The target is a gamma-glutamylcyclotransferase AIG2-like domain-containing protein from Actinomycetes.

Target sequence: MPLLFSYGTLQDPAVQRANFGRELDGRRDRLPGYAAELLEVADPDVPPSHHPVVRHTGDDADGVDGTVFDVTEDELAVADRYEIDDHHRILVSLGSGVRAWVYVAA

Starting antibody Fv, with VH and VL each numbered sequentially: VH: QVQLQESGPGLVKPSETLSLTCTVSGGSDIGDNGYWTWIRQSPGKGLEWIGHILPDGITFYNPSLKSRLTISIDTSKTQFSLKLSSVTAADTAIYYCVRLRFIDMTDIWGQGTMVTVSS VL: DIQMTQSPSSLSASVGDRVTITCQASQDISYIVNWYQQKPGKAPKLLIYDAKTLQTGVPSRFSGSGSGTDFTFTISSLQPEDIATYFCQHLRIKRSAFGGGTKVEIK

This is the structural model for those sequences.
């Protein structure tokens, strides 16, 4: 089964239920070599929030905490639709040594 | 089997508010998973996504309409609604309500209702 | 905003012909494209999602391909019941855009 690393709203069980029809099984992990930044979303129809994005730093001391999930290929397709158009997924090595998909800016 | 039915006035005057309701029947709870969606089709054959609402009330709107647009959900009545303010002739269209489930890409469409904006 | 440019706007073909319709996205949208069939007086019906995946119950003569910005919808052997207007769509949860449609007629 593919692995998906999330550092954002896909970690929320309510979001998982709305998108996947189930809560995902997850475990804590870390994305090395990246740093988290928050972008403010100014949409009056969505509660104000900061959306985490990740920036590649190349510094092994940097890392982003998150959750890795076991997902299906169909669930990856839903995650692709959930993310914004200027993001895409790449396959990376996590702090635990597993390889997982993560969404980054194009 | 789940069915969606649009209802509301078929004629709306310019500058007024277009208001439609989608009634969901056939056993599925509107509070279940999925996205509750409005799509319209103009007489010139343009399909246009209007927006979605989730069961918990979170909305996603087409940016071109968002300043005039409200989508609401009432899970106790198994209904969701569309309000579009300050309408013009450009808002004349067939309006569809749709349930989208992205995990298996199943969609259920209402029959559509014609709304004409005219004085 | 993402725009979907669909062509041709109409076509005529004979029963049994191969029919090809294209959509071009204004930016890279990966594989996130749906194709719909709409018959007069009816709501659109989803035929293909994620560029190439057939919806349950859709005949195998329908197919889709492409990624990035260029997408193709094909009917391998046109049947009389395939007379309809066909639409492409980029569908994300936060945004959606439809192509302008292609009316398919029998000669």
């Amino acid at each position: 089964m593919p692995l998906l690393f999330s550092y954002g709203t896909l970690q929320d069980p309510a979001v998982q239920r709305a998108n996947f029809g189930r809560e995902l099984d997850g475990r804590r992990d870390r994305l090395p070599g990246y740093a988290a930044e928050l972008l403010e979303v100014a949409d009056p129809d969505v509660p104000p929030s900061h959306h985490p994005v990740v920036r590649h730093t190349g510094d092994d001391a940097d890392g982003v905490d998150g959750t890795v999930f076991d997902v299906t290929e169909d669930e990856l397709a839903v995650a692709d639709r959930y993310e914004i158009d200027d993001h895409h997924r790449i396959l990376v090595s996590l702090g635990s040594g597993v390889r997982a998909w993560v969404y980054v800016a194009a | 089997q789940v069915q969606l039915q649009e209802s509301g006035p078929g004629l709306v005057k310019p500058s007024e508010t277009l208001s439609l309701t989608c009634t969901v029947s056939g056993g599925s709870d509107i509070g279940d998973n999925g996205y509750w969606t409005w799509i319209r089709q103009s007489p010139g054959k343009g399909l246009e996504w209007i927006g979605h609402i989730l069961p918990d009330g979170i909305t996603f709107y087409n940016p071109s309409l968002k300043s005039r647009l409200t989508i609401s959900i009432d899970t106790s009545k198994t209904q969701f609604s569309l309000k579009l303010s300050s309408v013009t002739a450009a808002d004349t269209a067939i309006y569809y309500c749709v349930r989208l489930r992205f995990i298996d890409m199943t969609d259920i469409w209402g029959q559509g209702t014609m709304v004409t904006v005219s004085s | 905003d993402i725009q979907m440019t669909q062509s041709p706007s109409s076509l005529s073909a004979s029963v049994g012909d191969r029919v090809t319709i294209t959509c071009q996205a204004s930016q890279d949208i990966s594989y996130i494209v749906n194709w719909y069939q709409q018959k007069p007086g009816k709501a659109p019906k989803l035929l293909i999602y994620d560029a190439k995946t057939l919806q349950t119950g859709v005949p195998s003569r329908f197919s889709g391909s492409g990624s990035g910005t260029d997408f193709t919808f094909t009917i391998s052997s046109l049947q009389p019941e395939d007379i309809a207007t066909y639409f492409c769509q980029h569908l994300r949860i936060k945004r959606s855009a439809f192509g302008g449609g292609t009316k398919v007629e029998i000669k």

All structures here were computed rather than measured, so every effect on binding is a prediction.

## Variant 1

The first substitution was VH D56→E, in CDR-H2, where the aspartate had no consistent contact with the target. The modelled interaction got stronger. Glutamate packed against target A14 and formed a salt bridge with target R17, probably because its extra methylene gave the carboxylate enough reach. It was kept.

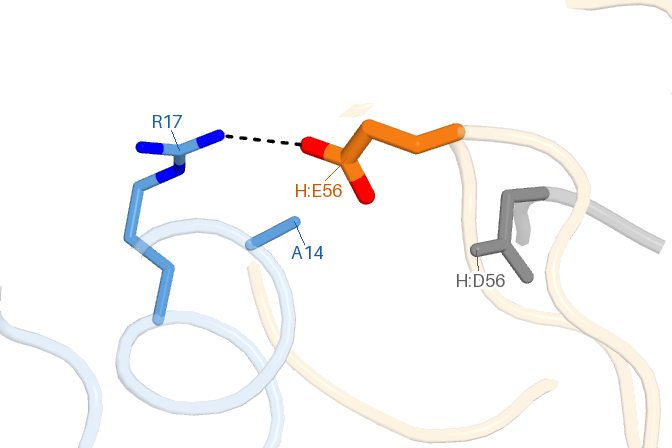
VH D56→E near target A14 and R17, with the old side chain gray, the new one orange and target residues blue. These views use one predicted model apiece and draw its polar contacts as dashes; some don't hold up in repeat predictions, and the text doesn't count them.

## Variant 2

This variant combined VH L54→F/F60→M with VL N34→E. VH L54 had rested on target A18, VH F60 had no lasting contact, and VL N34 had hydrogen-bonded to target R81. Predicted binding was essentially unchanged, and none was retained. Phenylalanine still met A18, methionine grazed target D45, and glutamate paired with R81, largely exchanging one polar contact for another.

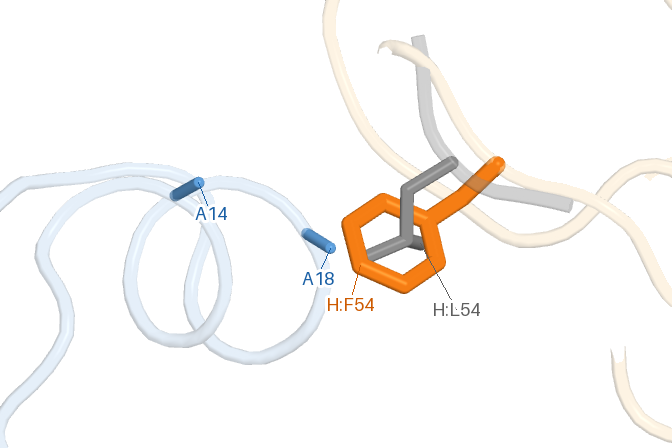
VH L54→F beside target A14 and A18.

## Variant 3

Next came VH N33→D with VL R92→D. The asparagine had touched target G21. The CDR-L3 arginine had lain along target R81 and E83 through D85, hydrogen-bonding to the D80 and E83 backbones and forming a salt bridge with D85. The pair was computed to be strongly unfavorable, and the antibody could not be placed reliably. Charge reversal against that acidic stretch is the likelier cause, though it was not tested alone.

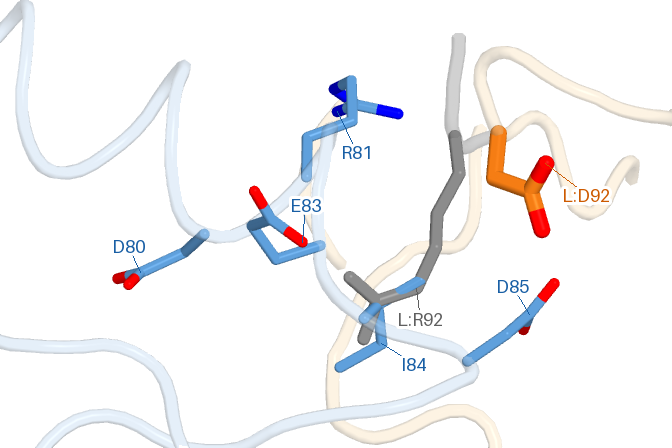
VL R92→D with target D80, R81, E83, I84 and D85.

## Variant 4

VL I93→Q replaced a CDR-L3 residue that packed against target R81 and Y82 and shared a backbone hydrogen bond with R81. This variant was expected to be a stronger binder and became the best design so far. Glutamine kept the packing and hydrogen-bonded to target N19 and the V78 and Y82 backbones. Linking the two helices apparently outweighed losses elsewhere, including the VH E56 salt bridge.

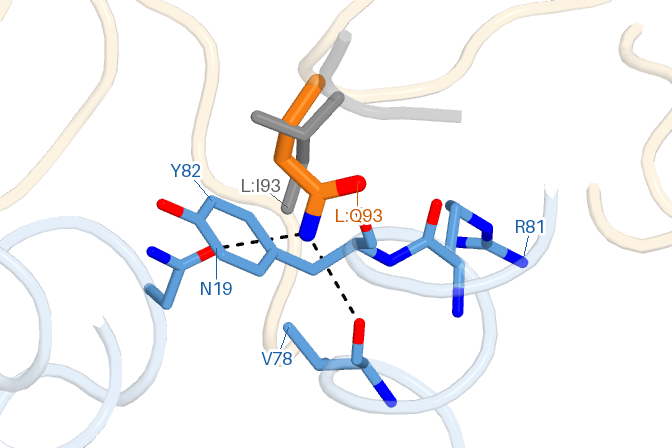
VL I93→Q among target N19, V78, R81 and Y82.

## Variant 5

VH Y35→W enlarged a CDR-H1 residue that lay against target A18 and N19 and hydrogen-bonded to N19. The modelled interaction weakened. Tryptophan bonded to the A18 backbone but lost N19, and VH G34 gave up its own backbone bond to A18. The VH E56 salt bridge returned, but the larger ring seemed to fit this setting less well.

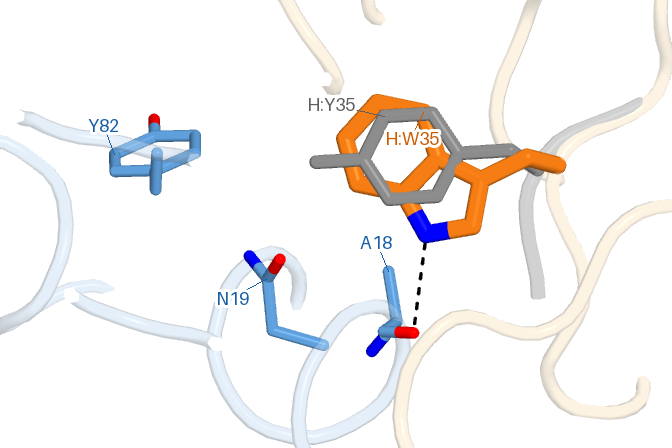
VH Y35→W with target A18, N19 and Y82.

## Variant 6

VH G34→D/E56→P was paired with VL D50→L. The glycine had made that backbone bond to target A18, the glutamate had touched target A14 near the like-charged D12, and VL D50 had formed a salt bridge with target R81. The result was expected to be a much weaker binder. The antibody shifted, with VH D34 making no consistent contact, VH P56 grazing A14 and VL L50 merely packing on R81. Losing two polar anchors together may explain it.

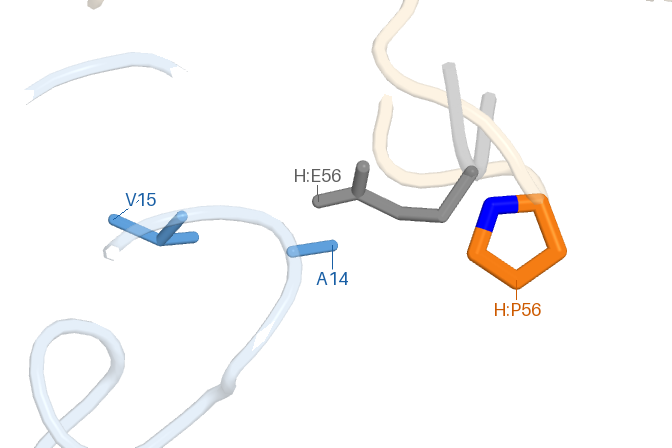
VH E56→P near target A14 and V15.

## Variant 7

Here VH Y35→W/F60→I accompanied VL D50→L. The tyrosine had engaged target A18 and N19, the phenylalanine had brushed target Y82, and the aspartate had paired with target R81. Modelled binding became far weaker, and no dependable pose emerged. Removing the countercharge for R81 plausibly compounded the cost of the tryptophan.

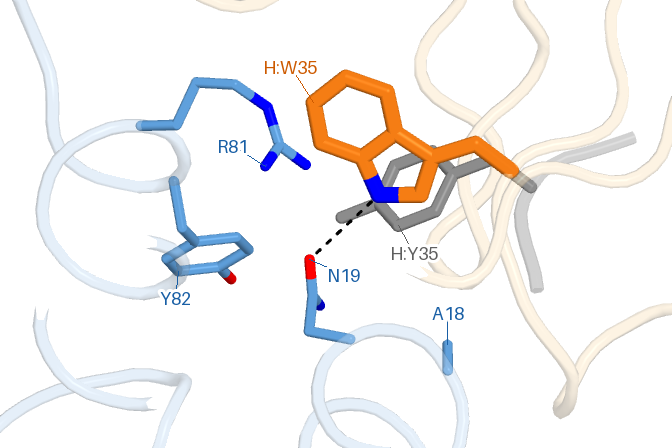
VH Y35→W with target A18, N19, R81 and Y82.

## Variant 8

VH Y35→I/F60→Q was tried with VL L91→Q. Besides the tyrosine at target A18 and N19, this changed only residues in glancing contact, VH F60 with target Y82 and VL L91 with target R81. The combination was computed to be highly unfavorable. Isoleucine scarcely reached A18 or N19, and both glutamines stayed peripheral. VH G34 and VL Q93 also lost hydrogen bonds, suggesting that the large ring had supported its neighbours.

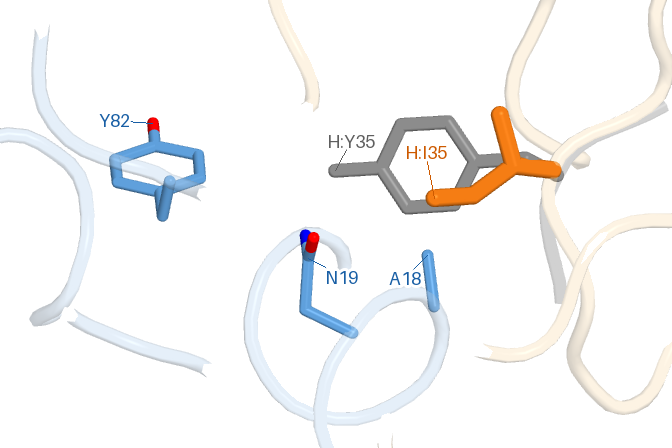
VH Y35→I beside target A18, N19 and Y82.

## Variant 9

VH D32→K/P55→A changed residues in CDR-H1 and CDR-H2, neither in regular contact with the target. The modelled interaction grew stronger, and both were carried forward. Lysine only skimmed target R17 and A18, and alanine made no stable contact, but VH E56 regained its salt bridge to R17. The benefit may have been indirect, perhaps through loop conformation, and cannot be assigned to either substitution.

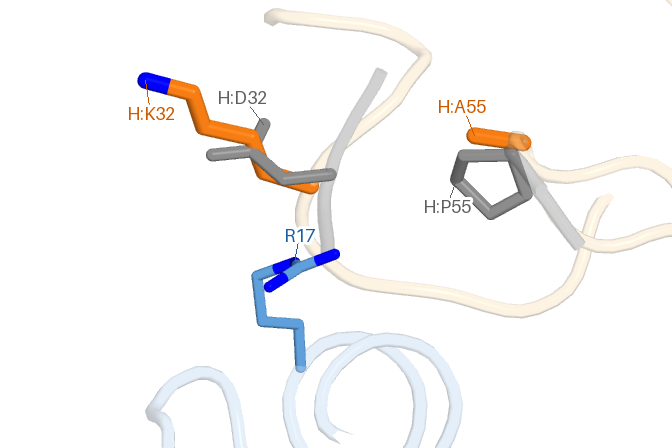
VH D32→K/P55→A near target R17.

## Variant 10

VH F102→M replaced a CDR-H3 ring that packed against target V78. Compared with the best design so far, this was expected to bind much more weakly. Methionine kept V78 and added a backbone hydrogen bond to target R81, but VL Q93 lost its bonds to target N19 and V78 and its packing on R81. The cost probably lay in disturbing that glutamine.

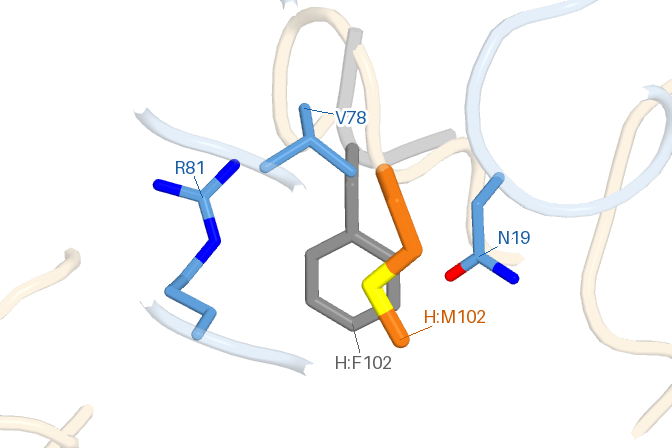
VH F102→M with target N19, V78 and R81.

## Variant 11

VH F102→M/I103→V was combined with VL I32→L. VH F102 had touched target V78, VH I103 had covered target F20, D74, E75 and V78, and VL I32 had leaned on target R81. The modelled interaction weakened sharply. Although methionine reached target N19 and leucine reached target I84, the shorter valine retained only V78. VL Q93 again lost its bonds to N19 and V78, so the valine's share of the loss is uncertain.

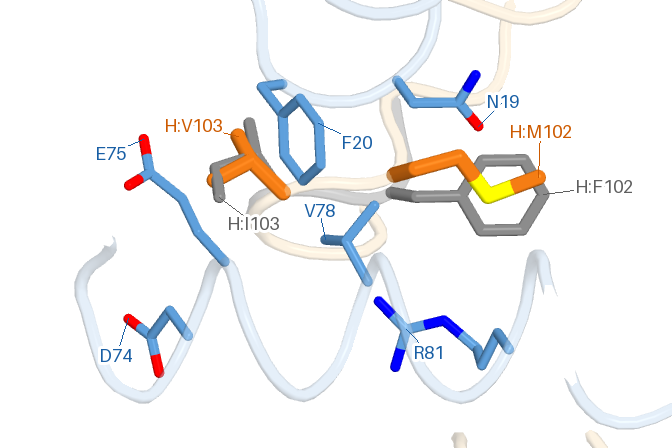
VH F102→M/I103→V with target N19, F20, D74, E75, V78 and R81.

## Variant 12

VH N33→D/F102→M altered the residues touching target G21 and V78, respectively. This was computed to be unfavorable, though less so than the methionine alone. Aspartate stayed on G21, while methionine moved to target N19 and made the backbone bond to target R81. VL Q93 lost only its bond to the target Y82 backbone, which may explain the milder penalty.

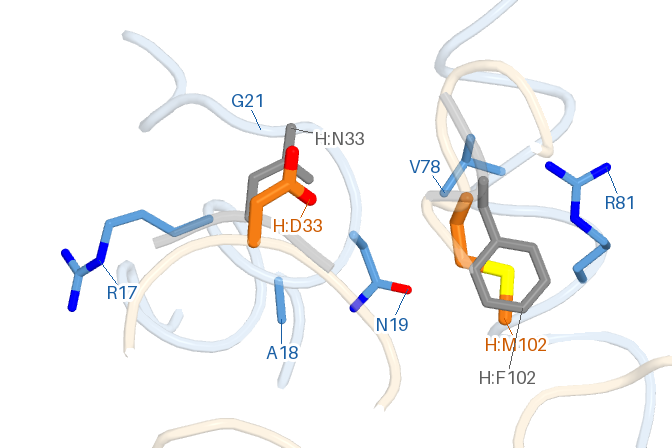
VH N33→D/F102→M with target R17, A18, N19, G21, V78 and R81.

## Variant 13

VH L54→S/F102→M was joined by VL Q93→V. The leucine had packed on target A18, the phenylalanine on target V78, and the glutamine had bridged target N19, V78 and Y82 while packing on R81. The expected result was a stronger binder, and all three were adopted. Valine packed against R81 and Y82 and restored the backbone bond to R81, while methionine held V78 and R81. Serine hardly touched A18, but VH I58 gained target A14 and V15. Methionine may have been acceptable because no glutamine network remained to disturb, although the contributions cannot be separated.

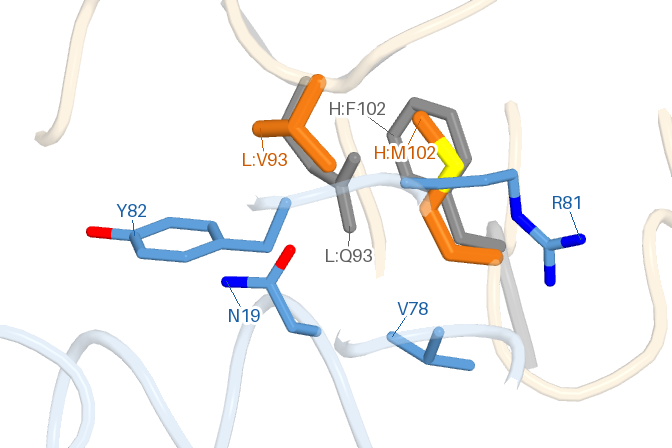
VL Q93→V and VH F102→M with target N19, V78, R81 and Y82.

## Variant 14

VH E56→L/F60→Y came with VL R92→M. The glutamate had contacted target A14 and R17, the phenylalanine had grazed target D45, and the arginine had gripped the target's D80 to D85 stretch. Modelled binding was much weaker. The antibody moved, and none of the new residues held a consistent contact, probably because salt bridges on both chains were removed at once.

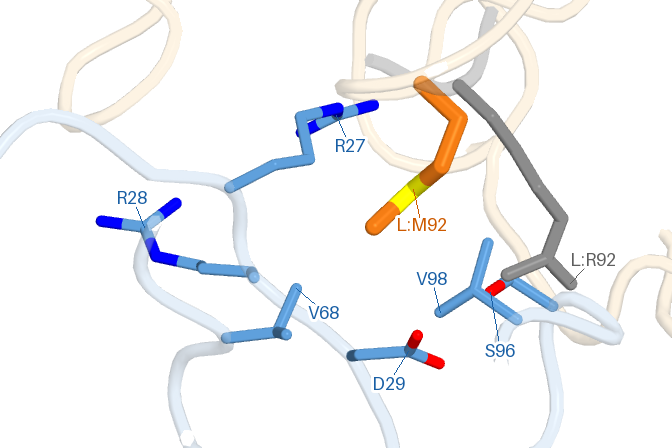
VL R92→M, with the old binder overlaid on the new pose, near target R27, R28, D29, V68, S96 and V98.

## Variant 15

In VH G34→L/S54→Y/M105→T, the glycine had been backbone-bonded to target A18, the serine had brushed it, and the methionine had packed on target R81. The set was computed to be very unfavorable. Tyrosine packed on A18, but leucine lost the backbone bond and threonine scarcely reached R81. VH K32 and VH E56 lost packing too, suggesting that bulk at the glycine position hindered a close approach.

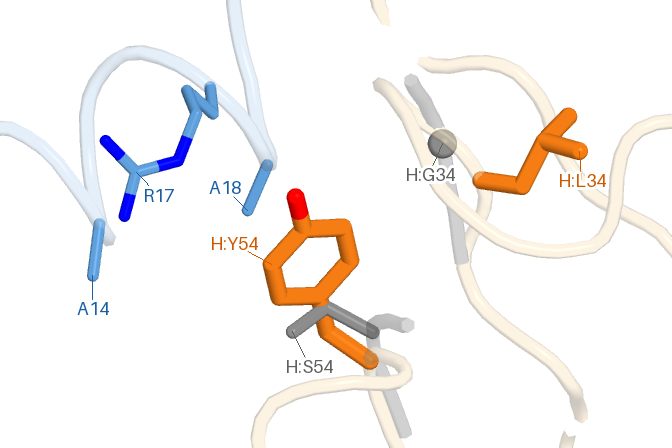
VH G34→L/S54→Y beside target A14, R17 and A18.

## Variant 16

VH Y35→W was paired with VL L91→F. The tyrosine had packed on target A18 and N19 and bonded to N19, while the leucine lightly touched target R81. The modelled interaction stayed about the same, and neither was kept. This time tryptophan preserved the N19 bond, which may be why it was tolerated. Phenylalanine remained at the edge of R81.

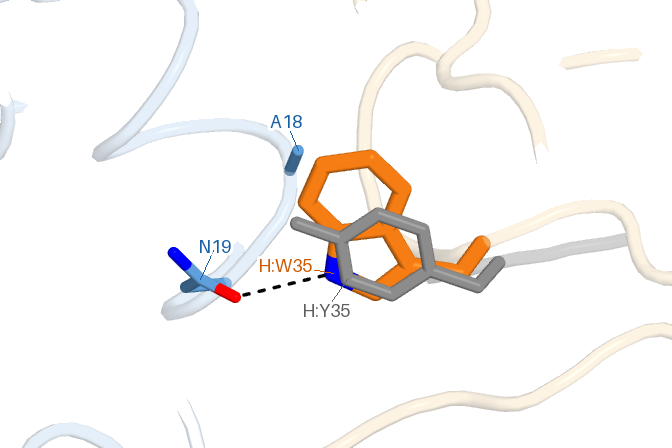
VH Y35→W with target A18 and N19.

## What the predictions favor

The best design overall was variant 13, expected to be a far stronger binder than the start. It carried VH D32→K/L54→S/P55→A/D56→E/F102→M and VL I93→V.

Final sequence: VH: QVQLQESGPGLVKPSETLSLTCTVSGGSDIGKNGYWTWIRQSPGKGLEWIGHISAEGITFYNPSLKSRLTISIDTSKTQFSLKLSSVTAADTAIYYCVRLRMIDMTDIWGQGTMVTVSS VL: DIQMTQSPSSLSASVGDRVTITCQASQDISYIVNWYQQKPGKAPKLLIYDAKTLQTGVPSRFSGSGSGTDFTFTISSLQPEDIATYFCQHLRVKRSAFGGGTKVEIK

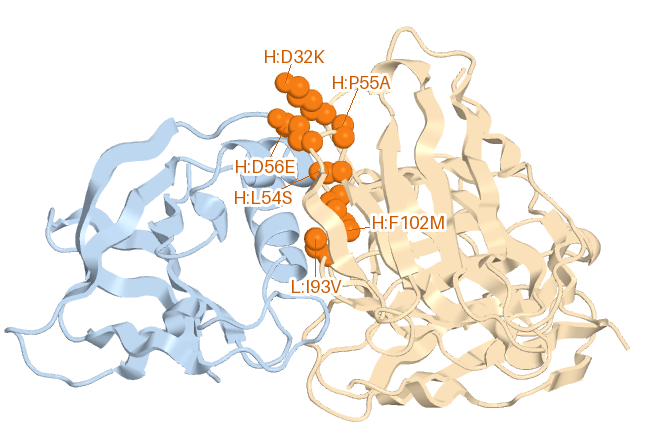
The final complex, with the target pale blue, the binder pale orange and side chains that differ from the start as orange spheres.

Along the target's A14 to F20 helix, the predictions favored glutamate at VH 56 to reach R17, glycine at VH 34 for the backbone bond to A18, and an aromatic residue at VH 35 that hydrogen-bonds to N19. On the other helix, they favored hydrophobic packing, with VH I103 over F20 and V78 and VH M105 against R81, plus VL D50 as the countercharge to R81. The acidic loop around target D85 was best served by VL R92.

VH 102 and VL 93 appeared to need choosing together, with phenylalanine suiting glutamine and methionine suiting valine, the latter seen only alongside VH S54. The changes to avoid, mostly judged from combined substitutions, were removing or reversing the charges at VL 50 and VL 92, adding a side chain at VH 34, and shrinking VH 35 or VH 103.